# A Minibinder Against Ketimine Reductase Mu-Crystallin

The target is ketimine reductase mu-crystallin, an enzyme that also binds thyroid hormone. The sequence used here may be one domain of the protein.

Target sequence: LRMNDPPVLIGADVVKKALQFEKLVPVLEKALADVSSGKEGGVVQPLRTMMSLEKYSGFLGIMPAYSSTDDILATKLLTFYQQKTSSTIPSHQATVLLFDPSNGCLKAIMDGKVITDKRTAAVSAIATKFLKPTNLEVLCILGSGAQAYSHYEIFTEMFPFKEVRVWSRNRKSAEAFADSFPGDIQVCSSAKEAVVGADVIVTVTMATEPVLFGEWVKPGAHINGM

The binder is a minibinder of 79 residues.

Starting binder sequence: MRKLRYPRYGHITFDDGNTRVTFYDADGNRYEVDLGDDPDDDFSEEDREEVRDFLRRSGLPEIDLTNFPKNTTIHFLLI

Predicted structure:
């Protein structure tokens, strides 16, 4: 019995530095292959549990998983509050708990936001690699928030795009996105301008109505939706 | 095959006038639903409309799924 080993606290800055795409991608590819292999893959991932907090129009989500091949036991805890109570507290927050699978002891408490952002972009990139688009010259990103940054980073690291286009309803946000990277990024005046002729399209606008229409899409294109 | 499990991830392919949705449930079961005019699977039209509504409502609100050209693929991941 190990009674005096408290869990390690791992904050967002530490996670951001430690979780490099070069290391994340191979681990995630294996995990996704294990999930797709059914029982033989050794992943147990129940449906997420969502509990409403009616008083606050909020939710608590619980997303446990166990990989028998890697011997990893973890869960993500998500809170989401539709109405912000403060300008500095995000509406979405996430924490990841890591357990010792042999005895159930809690080993670590990690920031979940950075993990979520990076793994989401990595899954999109892995899917693009797996589905083998024949043309990888033009990348189109619809949106300019945190997910747009993550997707730009991994897609331009993984694939030899020659042209990158961005569009956002808020043009200043798209310009800030383009200015934050050393590569050339075309800020388009419309979603259509960004999409026409693109080989890979990423939709990360968080819009609740369509911003991408099929008639704009080049035959053979690959789209990553959220 | 009465109820479809809500998928967490999957992809949609378009070919020869058919739209095929492939997704996996929490137990790893693979589902493939043809949303086209002449489907070759065991799903009812009510099941197909449920899948269309699910994709439109909760999975892919940013994308109008009509009029996509052949040989395009949409990968989706529900957060």
């Amino acid at each position: 019995l190990r009674m005096n080993d408290p869990p390690v606290l791992i904050g967002a800055d530490v996670v951001k530095k430690a979780l490099q795409f070069e290391k994340l991608v191979p681990v995630l590819e294996k995990a996704l292959a294990d999930v797709s292999s059914g029982k033989e893959g050794g992943v147990v991932q129940p449906l997420r549990t969502m509990m409403s907090l009616e008083k606050y129009s909020g939710f608590l989500g619980i997303m446990p998983a166990y990989s028998s091949t890697d011997d990893i036991l973890a869960t993500k805890l998500l809170t989401f509050y539709q109405q912000k109570t403060s300008s500095t507290i995000p509406s979405h927050q996430a924490t990841v708990l890591l357990f010792d699978p042999s005895n159930g002891c809690l080993k670590a408490i990690m920031d979940g936001k950075v993990i979520t952002d990076k793994r989401t972009a990595a899954v999109s990139a892995i899917a693009t690699k797996f589905l083998k688009p024949t043309n990888l010259e033009v990348l189109c990103i619809l949106g300019s928030g945190a997910q747009a940054y993550s997707h730009y980073e991994i897609f331009t690291e993984m694939f030899p795009f020659k042209e990158v286009r961005v569009w956002s309803r808020n043009r200043k946000s798209a310009e800030a996105f383009a200015d934050s990277f050393p590569g050339d990024i075309q800020v388009c005046s419309s979603a259509k301008e960004a999409v026409v002729g693109a080989d890979v399209i990423v939709t990360v606008t968080m819009a609740t109505e369509p911003v991408l229409f099929g008639e704009w899409v080049k035959p053979g294109a690959h789209i990553n939706g959220m | 095959m009465r109820k479809l499990r809500y998928p967490r991830y999957g992809h949609i392919t378009f070919d020869d006038g058919n739209t095929r949705v492939t997704f996996y449930d929490a137990d790893g079961n693979r589902y493939e639903v043809d949303l086209g005019d002449d489907p070759d699977d065991d799903f009812s039209e009510e099941d197909r409309e449920e899948v269309r509504d699910f994709l439109r409502r909760s999975g892919l609100p940013e994308i109008d799924l009509t009029n996509f050209p052949k040989n395009t693929t949409i990968h989706f991941l529900l957060i």

The site on the target combines several kinds of surface. A long loop, from V204 to F213, offers backbone groups, threonine side chains and hydrophobic patches. Beside it runs a short strand, H222 to G225, whose edge is open to pairing. A helix carrying R119, T120, V123, S124 and A127 forms one flank, and a loop with R48 adds a second positive charge. The starting binder met the strand with its own strand 4, residues N71 to L77, and met the long loop with a loop of its own, residues L60 to D64. Both the structures and the verdicts on binding below were computed, the verdicts from how the predicted interfaces scored, and nothing was measured in a laboratory.

Design 1. The swap was E62L, in the binder loop facing the target's long loop, and it was predicted to bind worse. E62 had hydrogen-bonded through its side chain to the side chains of T203 and T205 and to the backbone of T205, M206 and A207. L62 kept the backbone pairing with V211 and L212 and still touched T205 and A207, but every side-chain hydrogen bond was gone. The likely reason is that leucine, being nonpolar, cannot satisfy the polar groups that the acid had engaged. E62 was kept.

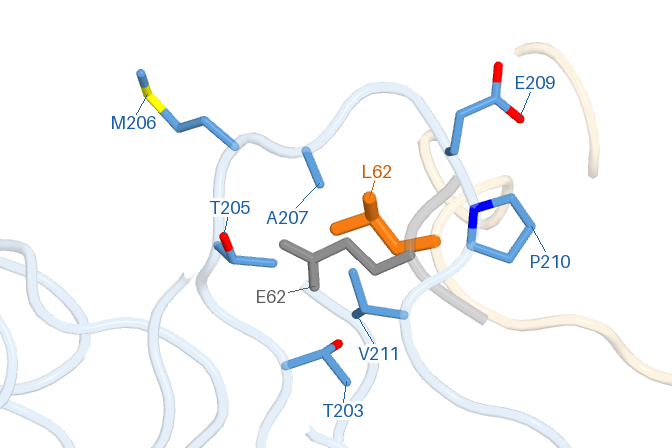
E62L, with target residues T203, T205, M206, A207, E209, P210 and V211; the old side chain is gray, the new one orange and the target's residues blue. Only one of the repeated predictions is pictured each time, with dashes for its possible hydrogen bonds; the text goes by what most predictions agree on, which may be fewer bonds.

Design 2. The swap was N67S, near the end of the same binder loop, and it was predicted to be neutral. N67 had sat at the margin of the interface, making only slight contact with the target's G214 and E215, and S67 did the same. One small polar side chain replaced another where little was at stake, which probably accounts for the result. The model also lost a hydrogen bond from E62 to the backbone of A207, with no visible penalty. The working design stayed as it was.

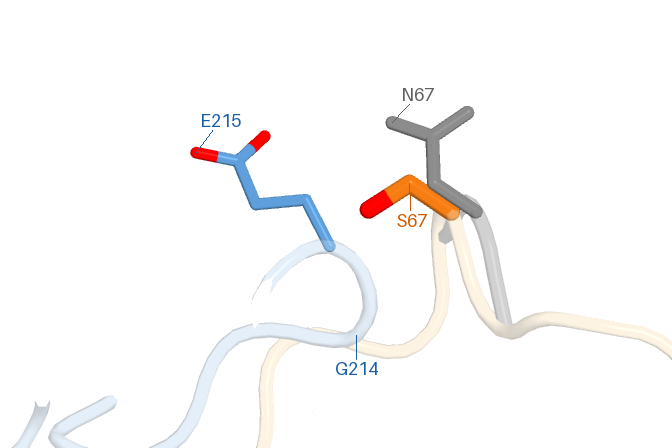
N67S, with target residues G214 and E215.

Design 3. The swap was R8Y, in the loop just before the binder's first strand, and its predicted effect was neutral. R8 had been an awkward neighbor for the target's R48 and R119, since all three carry positive charge. Y8 removed that clash of charges and rested against V35 instead. Relieving the repulsion was apparently not enough by itself to improve the prediction. The arginine therefore remained in the working design.

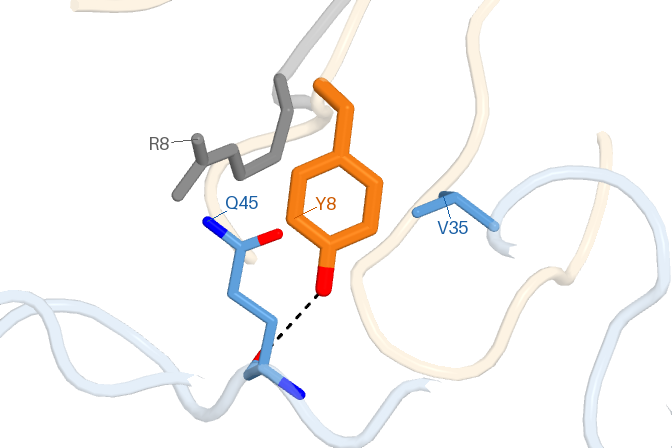
R8Y, with the old binder laid onto the new pose and target residues V35 and Q45.

Design 4. The swap was R8E, at the same position, and it was predicted to be beneficial. Where the arginine had faced like charge, E8 formed a salt bridge with the target's R48. Elsewhere, the binder's I79 gained contact with M226. Set beside the neutral tyrosine, this suggests that what helped was supplying an opposite charge, more than merely removing the wrong one. R8E was carried forward into the working design.

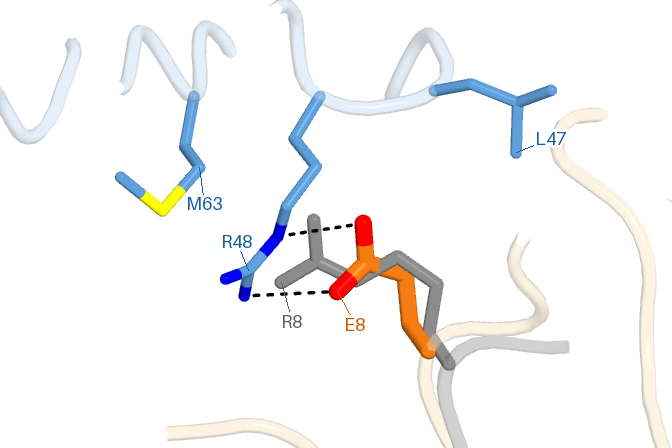
R8E, with target residues L47, R48 and M63.

Design 5. The swap was E62K, which reversed the charge at the loop position seen earlier, and it was predicted to bind worse. K62 still hydrogen-bonded through its side chain to the backbone of T205, and also to that of M226, and it kept the backbone pairing with V211 and L212. It lost the hydrogen bonds to the side chains of T203 and T205, along with contacts to V204, T205 and A207. Nearby, L60 lost its contact with G225, P61 with T208 and I79 with M226, while L77 gained M226. As with leucine, the loss of the acid's bonds to the two threonines is a plausible cause. E62 was retained.

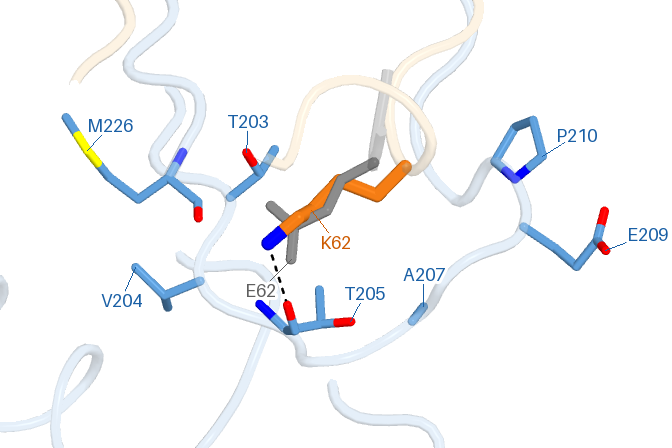
E62K, with target residues T203, V204, T205, A207, E209, P210 and M226.

Design 6. The swap was F68L, in the loop leading into strand 4, and the prediction was again for worse binding. F68 had lain against the target's G214 and V217, and L68 touched the same two residues. Around it the picture was mixed. N71 lost its backbone hydrogen bond with G220, and T72 lost its contacts with P219 and G220, whereas H11 gained L131, T73 gained a hydrogen bond to H222, and H75 gained S124. Leucine is smaller than phenylalanine and lacks its flat ring, so it may have filled this hydrophobic spot less well. F68 stayed.

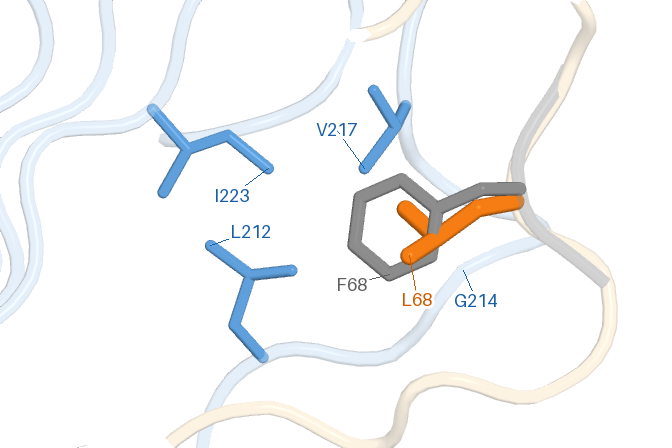
F68L, with target residues L212, G214, V217 and I223.

Design 7. The swap was I74F, in the middle of strand 4, and it was predicted to be strongly deleterious. I74 had rested against I223 on the target's strand. F74 kept that contact and added one with G225, and T73 gained a hydrogen bond to H222; the only recorded loss was E62's contact with V204. These contacts do not explain so large a drop. The added bulk of the aromatic ring may have been poorly accommodated, but that is only a guess. The isoleucine was kept.

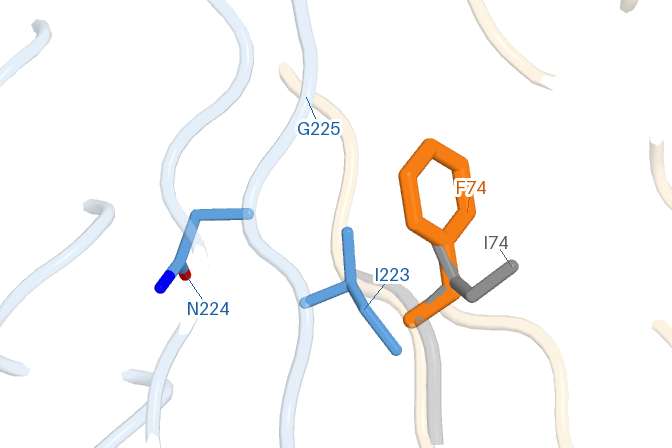
I74F, with target residues I223, N224 and G225.

Design 8. The swap was L77Q, near the end of strand 4 and facing the target's helix, and it was predicted to bind better. L77 had made only hydrophobic contact, with T120 and V123. Q77 still touched both and added side-chain hydrogen bonds to R119, S124 and the backbone of T120, while its own backbone paired with G225. H11 also gained contact with L131, and T73 a hydrogen bond to H222. The simplest inference is that a polar side chain suited this mixed surface because it could bond to the helix without giving up contact. L77Q joined R8E in the working design.

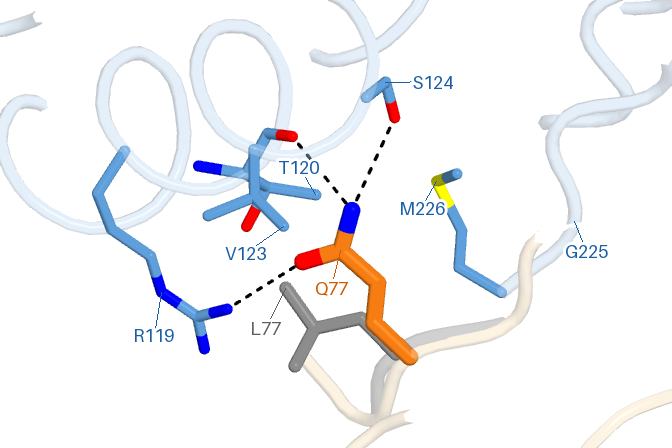
L77Q, with target residues R119, T120, V123, S124, G225 and M226.

Design 9. The swap was D40A, in a binder loop away from the target, and it was predicted to be neutral. Neither D40 nor A40 had any steady contact with the target. The one recorded change lay elsewhere, where A26 lost its contact with P46. A residue that does not reach the partner would be expected to matter little to binding, and the prediction agreed. The aspartate was left in place.

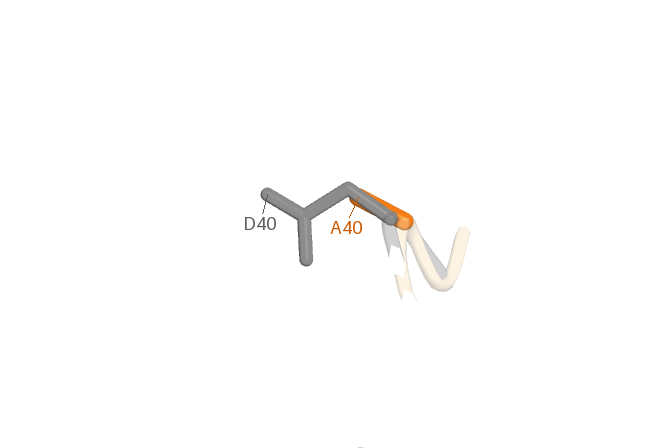
D40A, with no target residue close enough to be drawn.

Design 10. The swap was E62D, which kept the acid but shortened its side chain, and it was predicted to be neutral. E62 had touched T203, V204, T205 and A207, and had hydrogen-bonded to the side chain of T205 and the backbone of V204 and T205. D62 gave up those broader contacts but hydrogen-bonded to the side chains of both T203 and T205, with the backbone pairing to V211 and L212 intact. R5 also gained contact with L47. Retaining an acid that can reach the threonines seems to have offset the lost contact. The working design did not change.

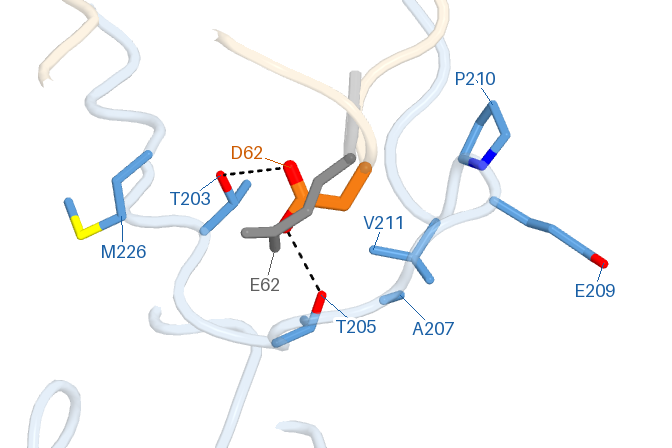
E62D, with target residues T203, T205, A207, E209, P210, V211 and M226.

Design 11. The swap was Q77H, on the strand facing the helix, and it was predicted to bind much worse. H77 kept a hydrogen bond to R119, its contacts with T120 and V123, and the backbone pairing with G225. It lost the bonds to S124 and to the backbone of T120, and elsewhere F68 lost I223 and T73 lost its bond to H222. Being polar was evidently not sufficient here; the ring of histidine probably could not replace the several bonds made by glutamine. Q77 was kept.

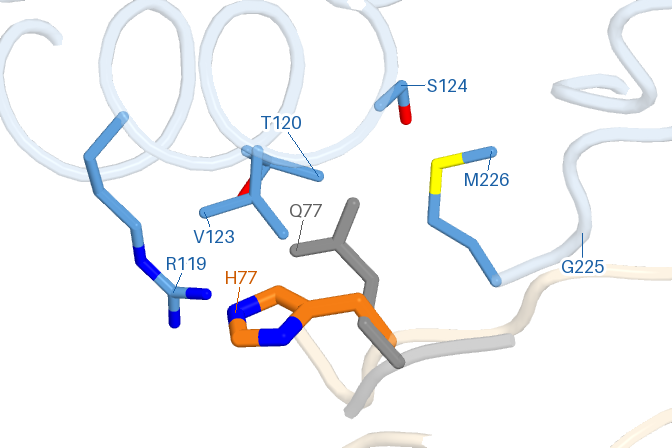
Q77H, with target residues R119, T120, V123, S124, G225 and M226.

Design 12. The swap was A26G, in the loop after the binder's second strand, and it was predicted to be beneficial. A26 had touched the target's P46 and L47, whereas G26 made only slight contact with Q45. The contacts therefore point the wrong way and do not explain the gain. Glycine gives a loop more freedom, which might have helped, but nothing here shows that it did. A26G was carried forward, alongside R8E and L77Q.

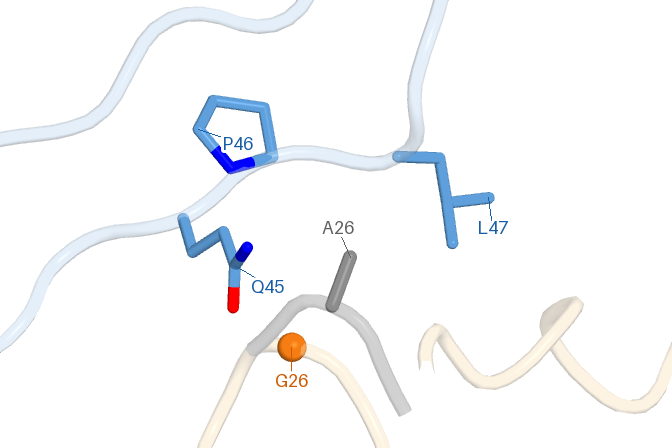
A26G, with target residues Q45, P46 and L47.

Design 13. The swap was H75F, on strand 4, and it was predicted to be neutral. H75 had touched A127 on the target's helix and paired through its backbone with I223 and G225. F75 kept all of this and added contacts with V123 and S124. The larger aromatic side chain reached more of the helix, yet the extra contact brought no predicted gain, and the contacts do not say why. The histidine remained.

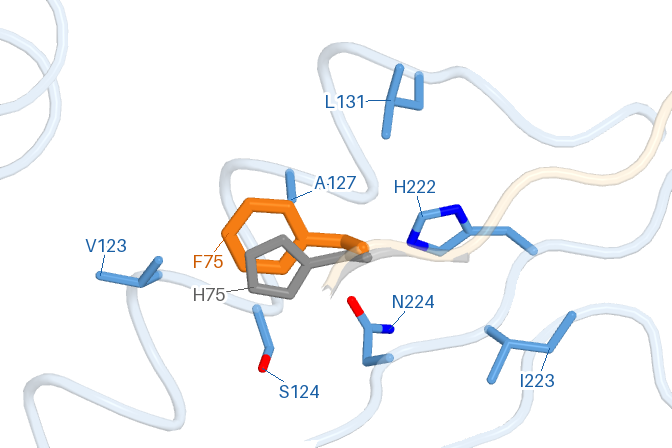
H75F, with target residues V123, S124, A127, L131, H222, I223 and N224.

Design 14. The swap was Q77V, and it was predicted to be deleterious. V77 kept contact with V123 and the backbone pairing with G225, but lost the contact with T120 and all the side-chain hydrogen bonds to R119, S124 and the backbone of T120. T73 also lost its bond to H222, while E62 gained a hydrogen bond to T203, H75 gained contact with V123, and I79 with T116. Valine cannot form side-chain hydrogen bonds, which probably outweighed these gains. Glutamine held its place.

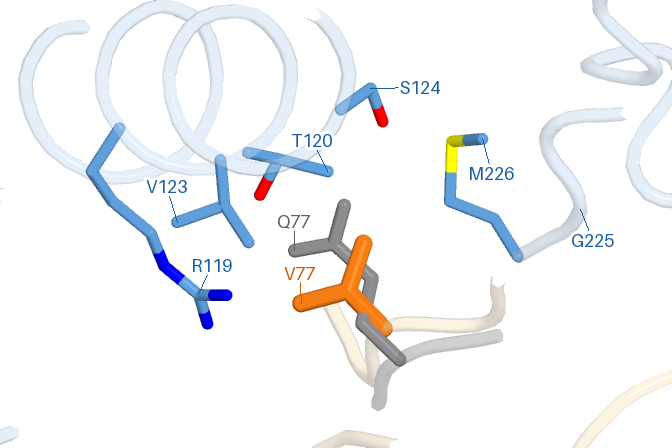
Q77V, with target residues R119, T120, V123, S124, G225 and M226.

Design 15. The swap was E62D once more, now in the working design that carried G26, and it was again predicted to be neutral. D62 hydrogen-bonded to the side chains of T203 and T205, kept contact with A207, and preserved the backbone pairing with V211 and L212. It lost the contacts with T203, V204 and T205 that did not involve hydrogen bonds, and P61 lost T208. As before, the acid group appears to matter more than its exact reach. E62 was retained.

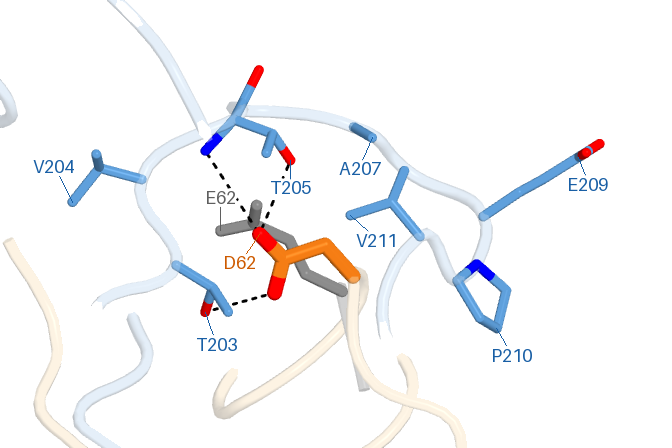
E62D in the later working design, with target residues T203, V204, T205, A207, E209, P210 and V211.

The best design overall was thus the starting binder with R8E+L77Q+A26G, and it was predicted to bind much better than the start.

Final binder sequence: MRKLRYPEYGHITFDDGNTRVTFYDGDGNRYEVDLGDDPDDDFSEEDREEVRDFLRRSGLPEIDLTNFPKNTTIHFQLI

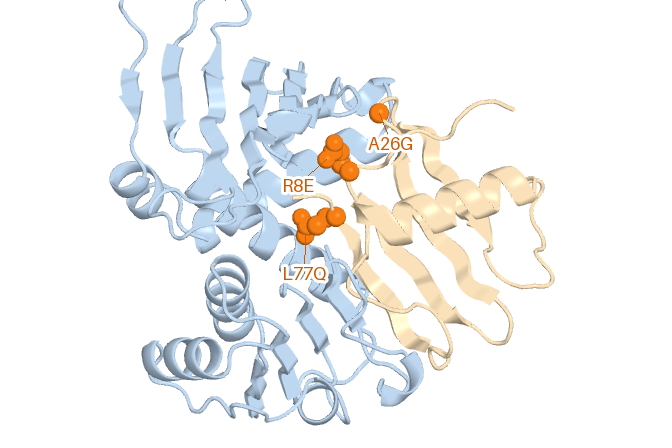
The whole final complex, with the target pale blue, the binder pale orange and the side chains that differ from the start shown as orange spheres.

Taken together, the predictions favor a binder that answers this target's polar and charged groups while keeping its hydrophobic contacts. At position 62 they favor an acid, glutamate or aspartate, that can hydrogen-bond to T203 and T205; leucine and lysine were both predicted to be worse. At position 8 they favor a negative charge facing R48, with tyrosine no better than the original arginine. At position 77 they favor glutamine, which bonds to the helix at several points while still touching it; leucine, valine and histidine all fell short.

The hydrophobic positions call for fit more than size. Phenylalanine was preferred to leucine at 68, and isoleucine strongly preferred to phenylalanine at 74, though only one alternative was tried at each. Glycine was favored at 26 for reasons the contacts do not reveal. Positions 40, 67 and 75 each tolerated the single swap tried. Strand 4's backbone pairing with the target's strand recurs in the final model, but no swap tested it directly. What the predictions advise against is placing positive charge near R48 and R119, giving up the acid at 62, crowding position 74, and assuming that more contact always means better binding.